Researcher: The target is a DUF2508 family protein from Bacillales, possibly a single domain of it.

Target sequence: MDLKSINFEIAKEKACIDDLLNMIRMHTQDGRIDLAIARNRDMLRSLERVQKLENQRRFYLTIHDLSKRGILCEVVKRCESLNGAS

Starting minibinder sequence: SPSEARDQLELYRIVRELFELIGAPRARRRRALRDIRRRLRRIARRRPGSRAARELLEYVRRLYAI

Folding the sequences together gives this model.
Amino acid sequence: MDLKSINFEIAKEKACIDDLLNMIRMHTQDGRIDLAIARNRDMLRSLERVQKLENQRRFYLTIHDLSKRGILCEVVKRCESLNGAS
Amino acid sequence: SPSEARDQLELYRIVRELFELIGAPRARRRRALRDIRRRLRRIARRRPGSRAARELLEYVRRLYAI
């Protein structure tokens, strides 16, 4: 999964959370507390997914930062040279 | 030297392993990062002047905190 896909999934999930918040408010106002509770459980799962996606994003960006440094390229080139690839 | 070649190959393997951890479950990432840290520390002791080992250890520390 690339960074654009991670960012898209985060935005999609946040939009879903916004919809769930509106539903909880409406069900509470209508006195349908059982439905509000069900939507709250759905929201918790969505929040947990956002947390996982944001951790994934931070991990991806940290690894990508490593790839931009010359150290990564030097490790690969030195390994190929020592293996006699000339 | 053969010892230097083995350490460079090990550094190359470690870099590949770090990239493979993208998207892995957190428990698997943490176990792998602890193993990678141990391996990097061994290389850094054998090769105190290794910039690659030193910098990779810093990245491992940052990744472990995530």

Nothing here is measured; all structures and outcomes are computed predictions.

The first candidate changes binder Leu63 to Lys. This helix 3 leucine rests against the target's Phe59, Thr62 and Ile63. What would happen to binding?

Modeller: It would probably weaken. The model cannot place the variant reliably on the target. A likely reason is the cost of burying a charge against a largely nonpolar patch. Leucine stays.

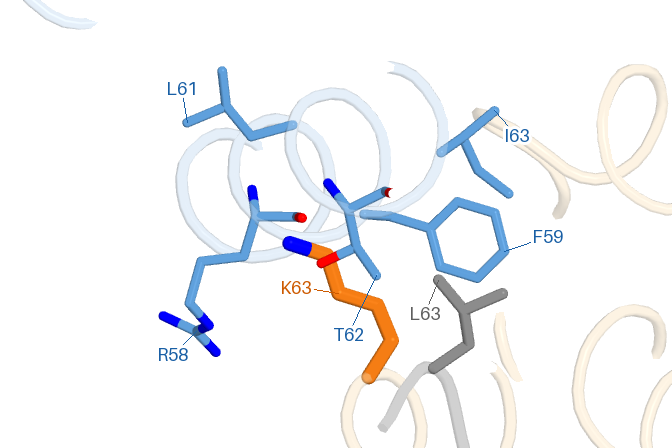
Binder Leu63 to Lys, overlaid on the earlier pose near target Phe59, Thr62 and Ile63, with the old side chain gray, the new one orange and target residues blue. Only one of the repeated predictions is pictured each time, with dashes for its possible hydrogen bonds; a bond that most other predictions lack is treated as absent in the text.

Researcher: Binder Val15, in helix 1, touches target Leu72. Is complex formation favoured or disfavoured by Val15 to Ile?

Modeller: Favoured, in the prediction. Isoleucine reaches the target's Ile71 and Val75 as well as Leu72, so its extra carbon probably fills this hydrophobic patch better. Nearby, binder Tyr12 takes over from Phe19 in touching target Leu72. This becomes the running best.

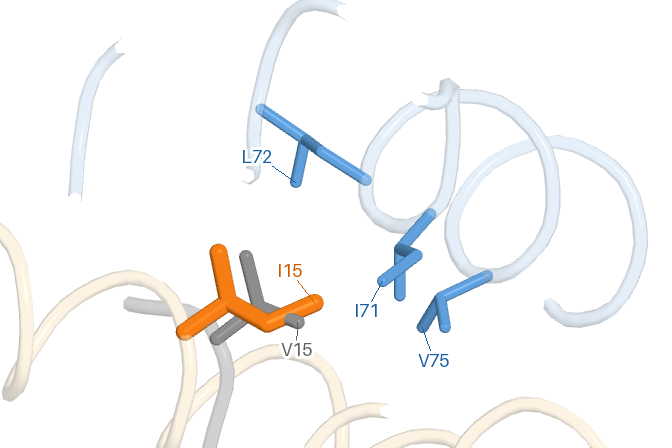
Binder Val15 to Ile, with target Ile71, Leu72 and Val75.

Researcher: A turn along, binder Phe19 lies against target Ile63. Does Phe19 to Tyr compromise recognition?

Modeller: No, predicted recognition is about the same. The ring still meets target Ile63, and the hydroxyl seems tolerated without adding anything. The change is not kept.

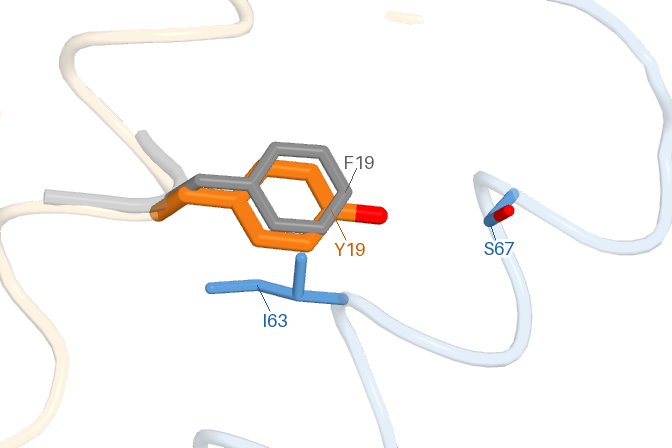
Binder Phe19 to Tyr, with target Ile63 and Ser67.

Researcher: Binder Pro25 sits in a loop, with no lasting contact to the target. What is the expected outcome of Pro25 to Asp?

Modeller: Likely comparable to the running best. Aspartate does not engage the target either, which may be why such different chemistry matters so little. Proline stays.

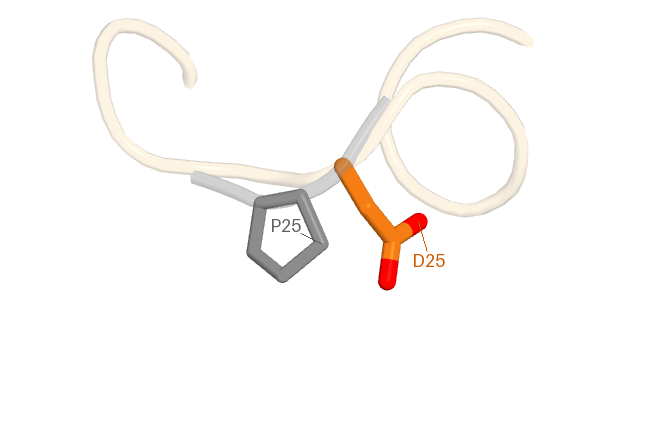
Binder Pro25 to Asp, with no target residue near enough to draw.

Researcher: Take binder Leu18 to Phe, Glu55 to Arg and Leu56 to Ile together. In helix 1, Leu18 grazes target Phe59, Ile63 and Leu66. In helix 3, Glu55 forms a salt bridge with target Arg69, Leu56 meets target Leu66, and both touch target Ile71. What is the net effect?

Modeller: A large predicted loss in binding, with no dependable arrangement of the complex. Arginine would turn an attraction into a repulsion, while the larger ring and the beta-branched isoleucine may fit poorly. No single change can be blamed, and none is kept.

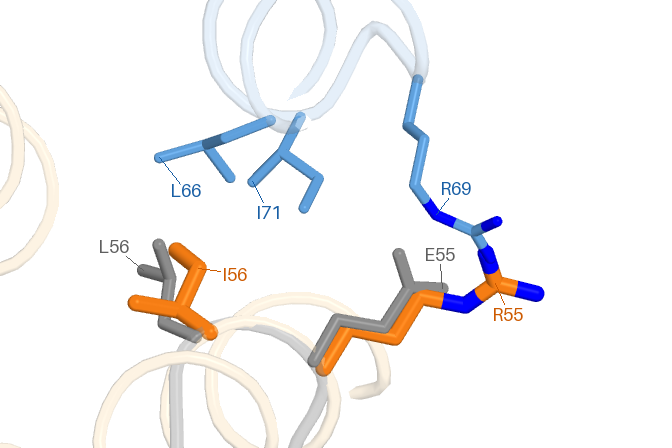
Binder Glu55 to Arg and Leu56 to Ile, overlaid on the earlier pose near target Leu66, Arg69 and Ile71.

Researcher: In binder helix 1, Gln8 touches target Arg78 and Leu82, and Tyr12 touches target Leu72 and Val76. Binder Tyr59, in helix 3, spans target Thr62, Asp65, Leu66, Arg69 and Ile71, hydrogen bonding to the aspartate. Suppose Gln8 to Ile, Tyr12 to Gln and Tyr59 to Met were introduced. What would happen?

Modeller: Little change in predicted binding. Binder Ile8 adds target Cys79, binder Gln12 touches only that cysteine, and binder Met59 keeps target Thr62, Asp65 and Leu66 without the hydrogen bond. Gains and losses may cancel. The running best stands.

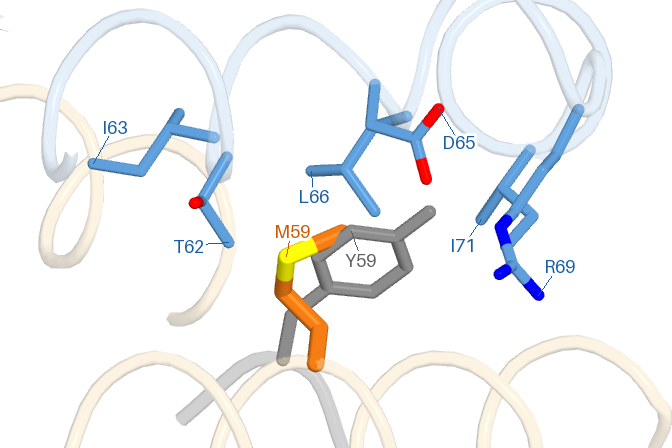
Binder Tyr59 to Met, with target Thr62, Asp65, Leu66 and Arg69.

Researcher: Binder Ala5, early in helix 1, touches target Leu82. Does Ala5 to Val favour or disfavour the complex?

Modeller: The model disfavours it. Valine touches the same leucine, so the contacts do not explain the loss. Its lower helix propensity may contribute. Alanine stays.

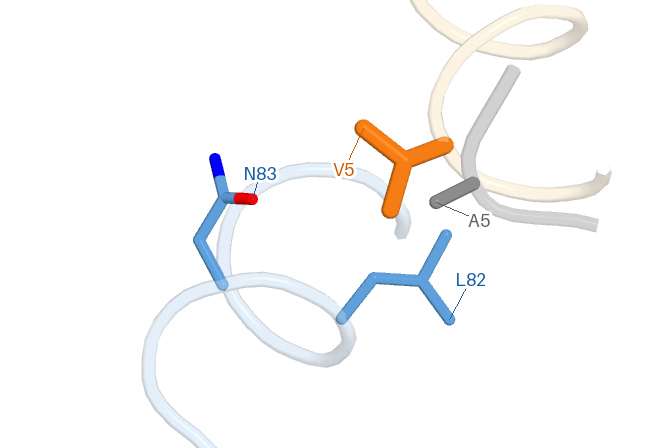
Binder Ala5 to Val, with target Leu82 and Asn83.

Researcher: Binder Tyr59 to Phe removes the hydroxyl from the residue that hydrogen bonds to target Asp65. Does that compromise recognition?

Modeller: No, modelled recognition is essentially unaffected. The ring still lies against target Asp65, Leu66, Arg69 and Ile71, suggesting that the hydrogen bond contributes little overall. The change is not carried forward.

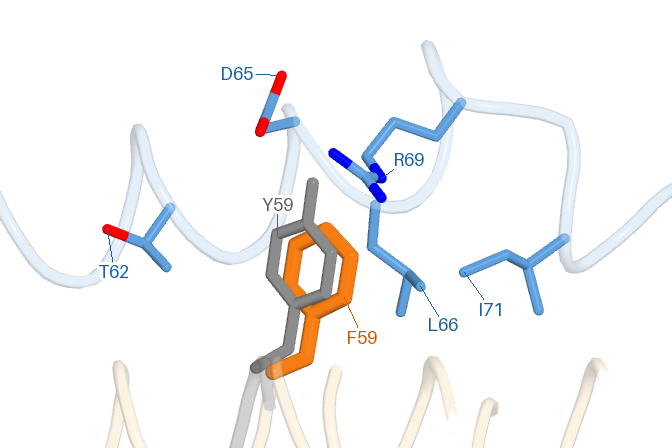
Binder Tyr59 to Phe, with target Asp65, Leu66, Arg69 and Ile71.

Researcher: The binder's C-terminal Ile66 sits against target Asn55, Arg58 and Phe59. How is Ile66 to Thr expected to compare with the running best?

Modeller: Likely severely impaired, and the model settles on no reliable complex. Threonine keeps the branching but is smaller and polar, so this site appears to need nonpolar bulk. Isoleucine stays.

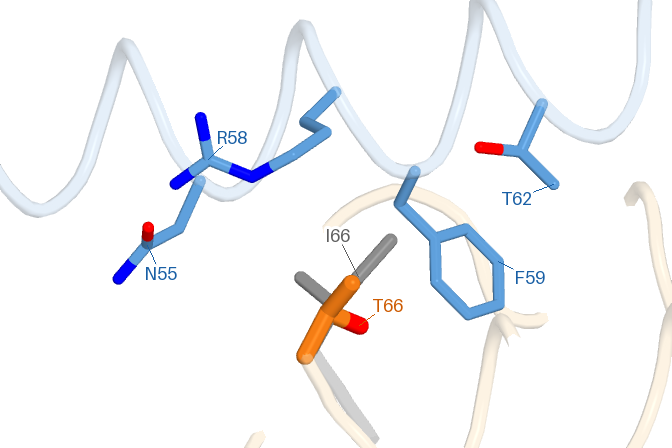
Binder Ile66 to Thr, with target Asn55, Arg58 and Phe59.

Researcher: Binder Tyr59 has both target Asp65 and Arg69 among its neighbours. What is the net effect of Tyr59 to Arg?

Modeller: A net loss in predicted binding. Arginine touches target Thr62 and Leu66 and forms a salt bridge with target Asp65, but also comes close to target Arg69. That repulsion, along with several lost contacts to target Ile71, may outweigh the bridge. It is not kept.

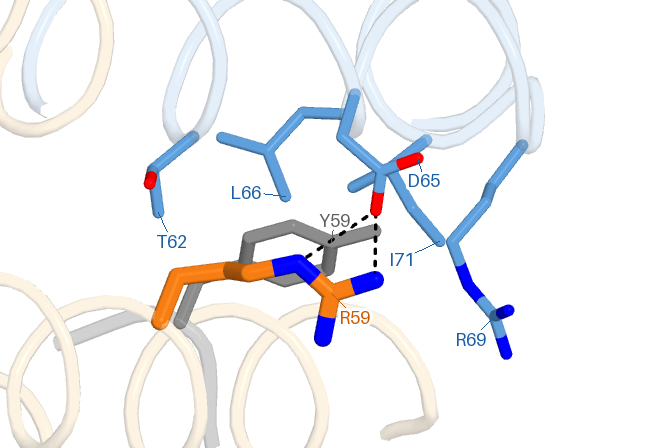
Binder Tyr59 to Arg, with target Thr62, Asp65, Leu66 and Arg69.

Researcher: Suppose binder Tyr59 to Thr replaced the ring that stretches from target Thr62 to Ile71. What would happen to binding?

Modeller: It is predicted to improve. Threonine itself touches only target Leu66, but binder Arg51 now hydrogen bonds to the backbone of target Arg69, and binder Phe19 reaches target His64. A smaller side chain may let the helices settle differently, though those same contacts appear in the Met59 candidate without a gain. This is the new running best.

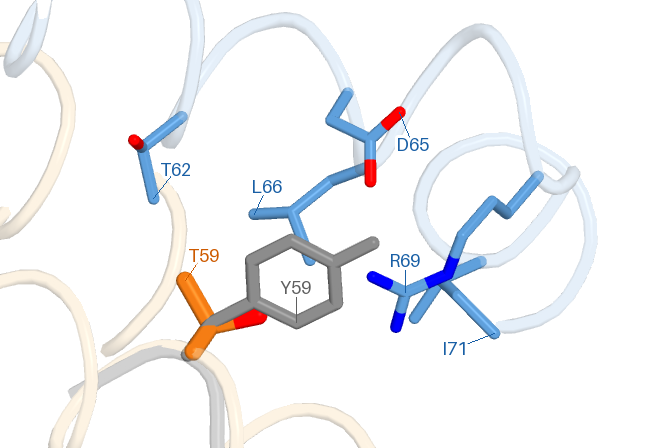
Binder Tyr59 to Thr, with target Thr62, Asp65, Leu66 and Arg69.

Researcher: Binder Ile66 still meets target Asn55, Arg58 and Phe59. Is complex formation favoured or disfavoured by Ile66 to Asn?

Modeller: Disfavoured, by the prediction. Asparagine touches and hydrogen bonds to target Arg58 but loses the other two residues. An exposed hydrogen bond competes with water and probably cannot repay the lost packing. Isoleucine stays.

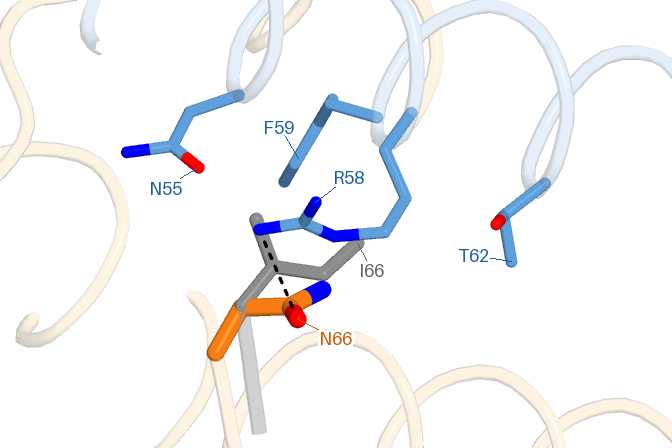
Binder Ile66 to Asn, with target Asn55, Arg58 and Phe59.

Researcher: Binder Thr59 rests on target Leu66. Does Thr59 to Val compromise recognition?

Modeller: Yes, predicted recognition suffers. Valine has nearly the same shape and touches the same leucine, so its contacts offer no explanation. Threonine's hydroxyl may better suit the partly polar surroundings, and threonine is retained.

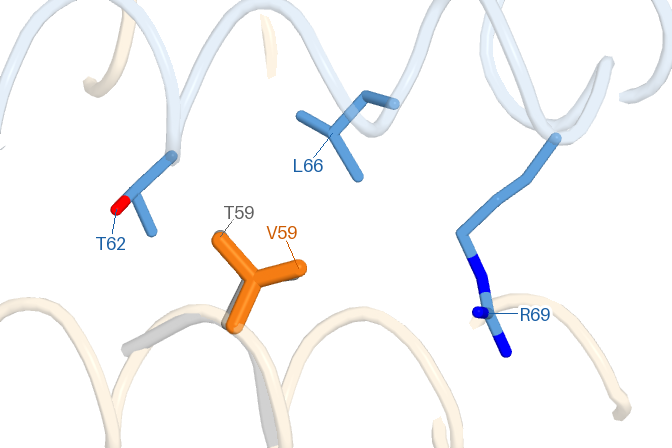
Binder Thr59 to Val, with target Thr62, Leu66 and Arg69.

Researcher: Binder Glu55 pairs with target Arg69 and touches target Ile71. What outcome is expected for Glu55 to Asp?

Modeller: Likely impaired relative to the running best. Aspartate keeps the contact with target Ile71 but loses the salt bridge. It has the same charge but, being a carbon shorter, apparently lacks the reach. Glutamate stays.

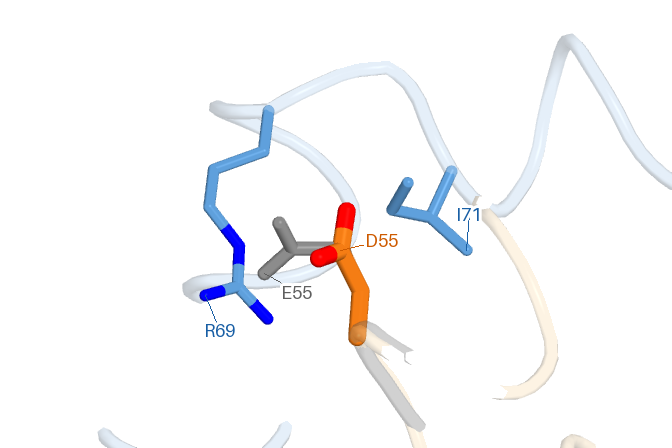
Binder Glu55 to Asp, with target Arg69 and Ile71.

Researcher: Take binder Phe19 to Asp, Arg62 to Gly and Ile66 to Arg. The phenylalanine touches target Ile63 and His64. Binder Arg62, in helix 3, touches target Thr62 and bridges to target Asp65 near Arg69. The isoleucine meets target Asn55, Arg58 and Phe59. What is the net effect?

Modeller: A large loss in computed binding. Binder Asp19 and Gly62 hold no stable contacts, and binder Arg66 puts its positive charge beside target Arg58. Lost packing, repulsion and a glycine-loosened helix could all contribute. The candidate is dropped.

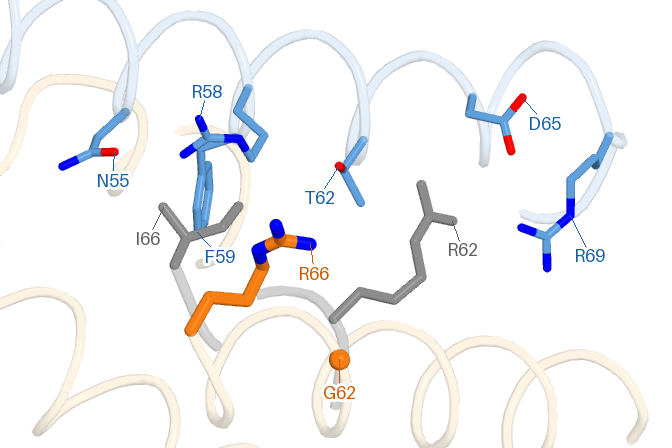
Binder Ile66 to Arg and Arg62 to Gly, with target Arg58, Phe59, Thr62 and Asp65.

Researcher: Binder Leu11, in helix 1, only brushes target Val75. Does Leu11 to Ile favour or disfavour the complex?

Modeller: It is predicted to disfavour it. Isoleucine sits more firmly on target Val75, but binder Gln8 loses its hydrogen bond to that residue's backbone and its contact with target Cys79. The closer fit may come at a neighbour's expense. Leucine stays.

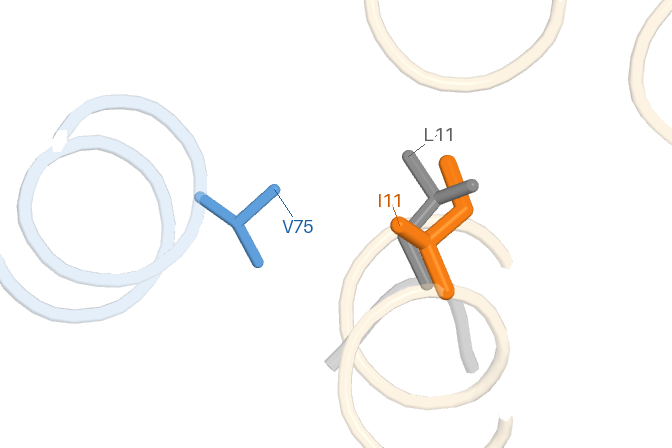
Binder Leu11 to Ile, with target Val75.

Researcher: Does binder Ile66 to Ser, at the terminal contact with target Asn55, Arg58 and Phe59, compromise recognition?

Modeller: Yes, in the model it does. Serine merely grazes target Arg58. Like threonine and asparagine, it probably offers too little nonpolar surface to cover target Phe59. It is not kept.

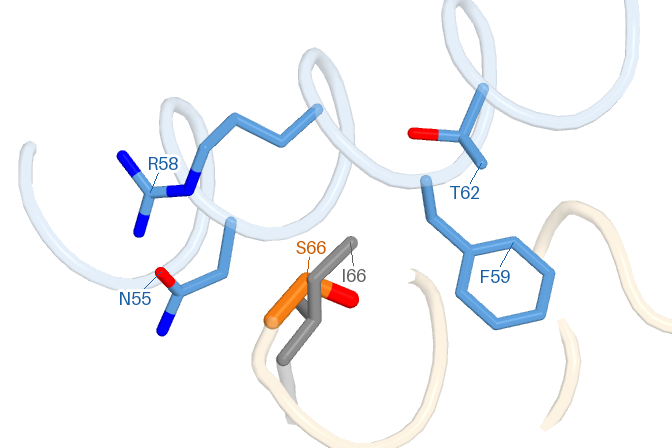
Binder Ile66 to Ser, with target Asn55, Arg58 and Phe59.

Researcher: Late in binder helix 1, Phe19 touches target Ile63 and His64, and Ile22 touches target Phe59, Tyr60 and Ile63. Binder Gly23, in the following loop, skims target Gln56. What is expected from Phe19 to Tyr, Ile22 to Val and Gly23 to Val together?

Modeller: Binding is expected to improve. Binder Tyr19 meets target Tyr60 and Ile63, binder Val22 meets target Gln56, Phe59 and Tyr60, and binder Val23 reaches target Met1. Target Asn55 also gains hydrogen bonds with binder Arg29 and the backbone of binder Ile66. Broader packing may explain the gain. The tyrosine alone is neutral in an earlier design, and no single change can take the credit. All three enter the running best.

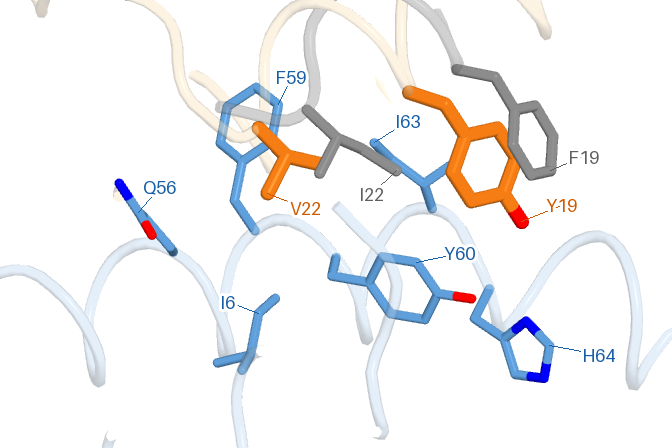
Binder Ile22 to Val and Phe19 to Tyr, with target Gln56, Phe59, Tyr60 and Ile63.

Researcher: Binder Arg62 touches target Thr62, pairs with target Asp65 and lies near target Arg69. What is the net effect of Arg62 to Lys?

Modeller: Essentially none on predicted binding. Lysine keeps the contact with target Thr62 but loses both the salt bridge and the close approach of like charges, which may offset each other. Arginine stays.

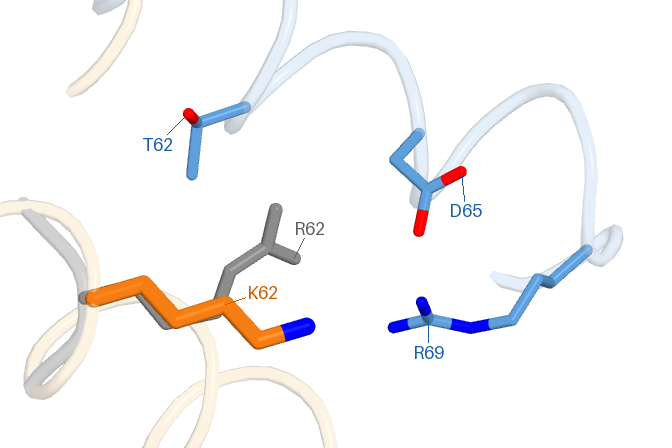
Binder Arg62 to Lys, with target Thr62, Asp65 and Arg69.

Researcher: Which design is best overall?

Modeller: The one carrying Val15 to Ile, Phe19 to Tyr, Ile22 to Val, Gly23 to Val and Tyr59 to Thr. It is predicted to be far better than the start, with a confidently modelled interface.

Its sequence: SPSEARDQLELYRIIRELYELVVAPRARRRRALRDIRRRLRRIARRRPGSRAARELLETVRRLYAI

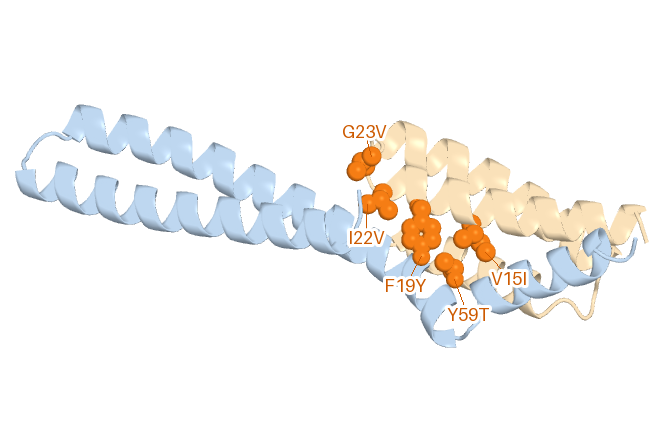
The whole final complex, with the target pale blue, the binder pale orange and side chains that differ from the start as orange spheres.

Researcher: What does this target want from a binder?

Modeller: The predictions favour nonpolar cover along its helical face. That means binder Leu63 and Ile66 around target Phe59, binder Ile15 on target Leu72 and Val75, and binder Tyr19, Val22 and Val23 as a group around target Tyr60 and Met1. Near the target's charged Asp65 and Arg69, they favour a small polar threonine at binder position 59 and a glutamate long enough to form a salt bridge at 55, while 62 takes arginine or lysine.

They argue against lysine at binder position 63, polar replacements at 66, and arginine or valine at 59. Beta-branched residues are also disfavoured at binder positions 5 and 11, where alanine and leucine fare better.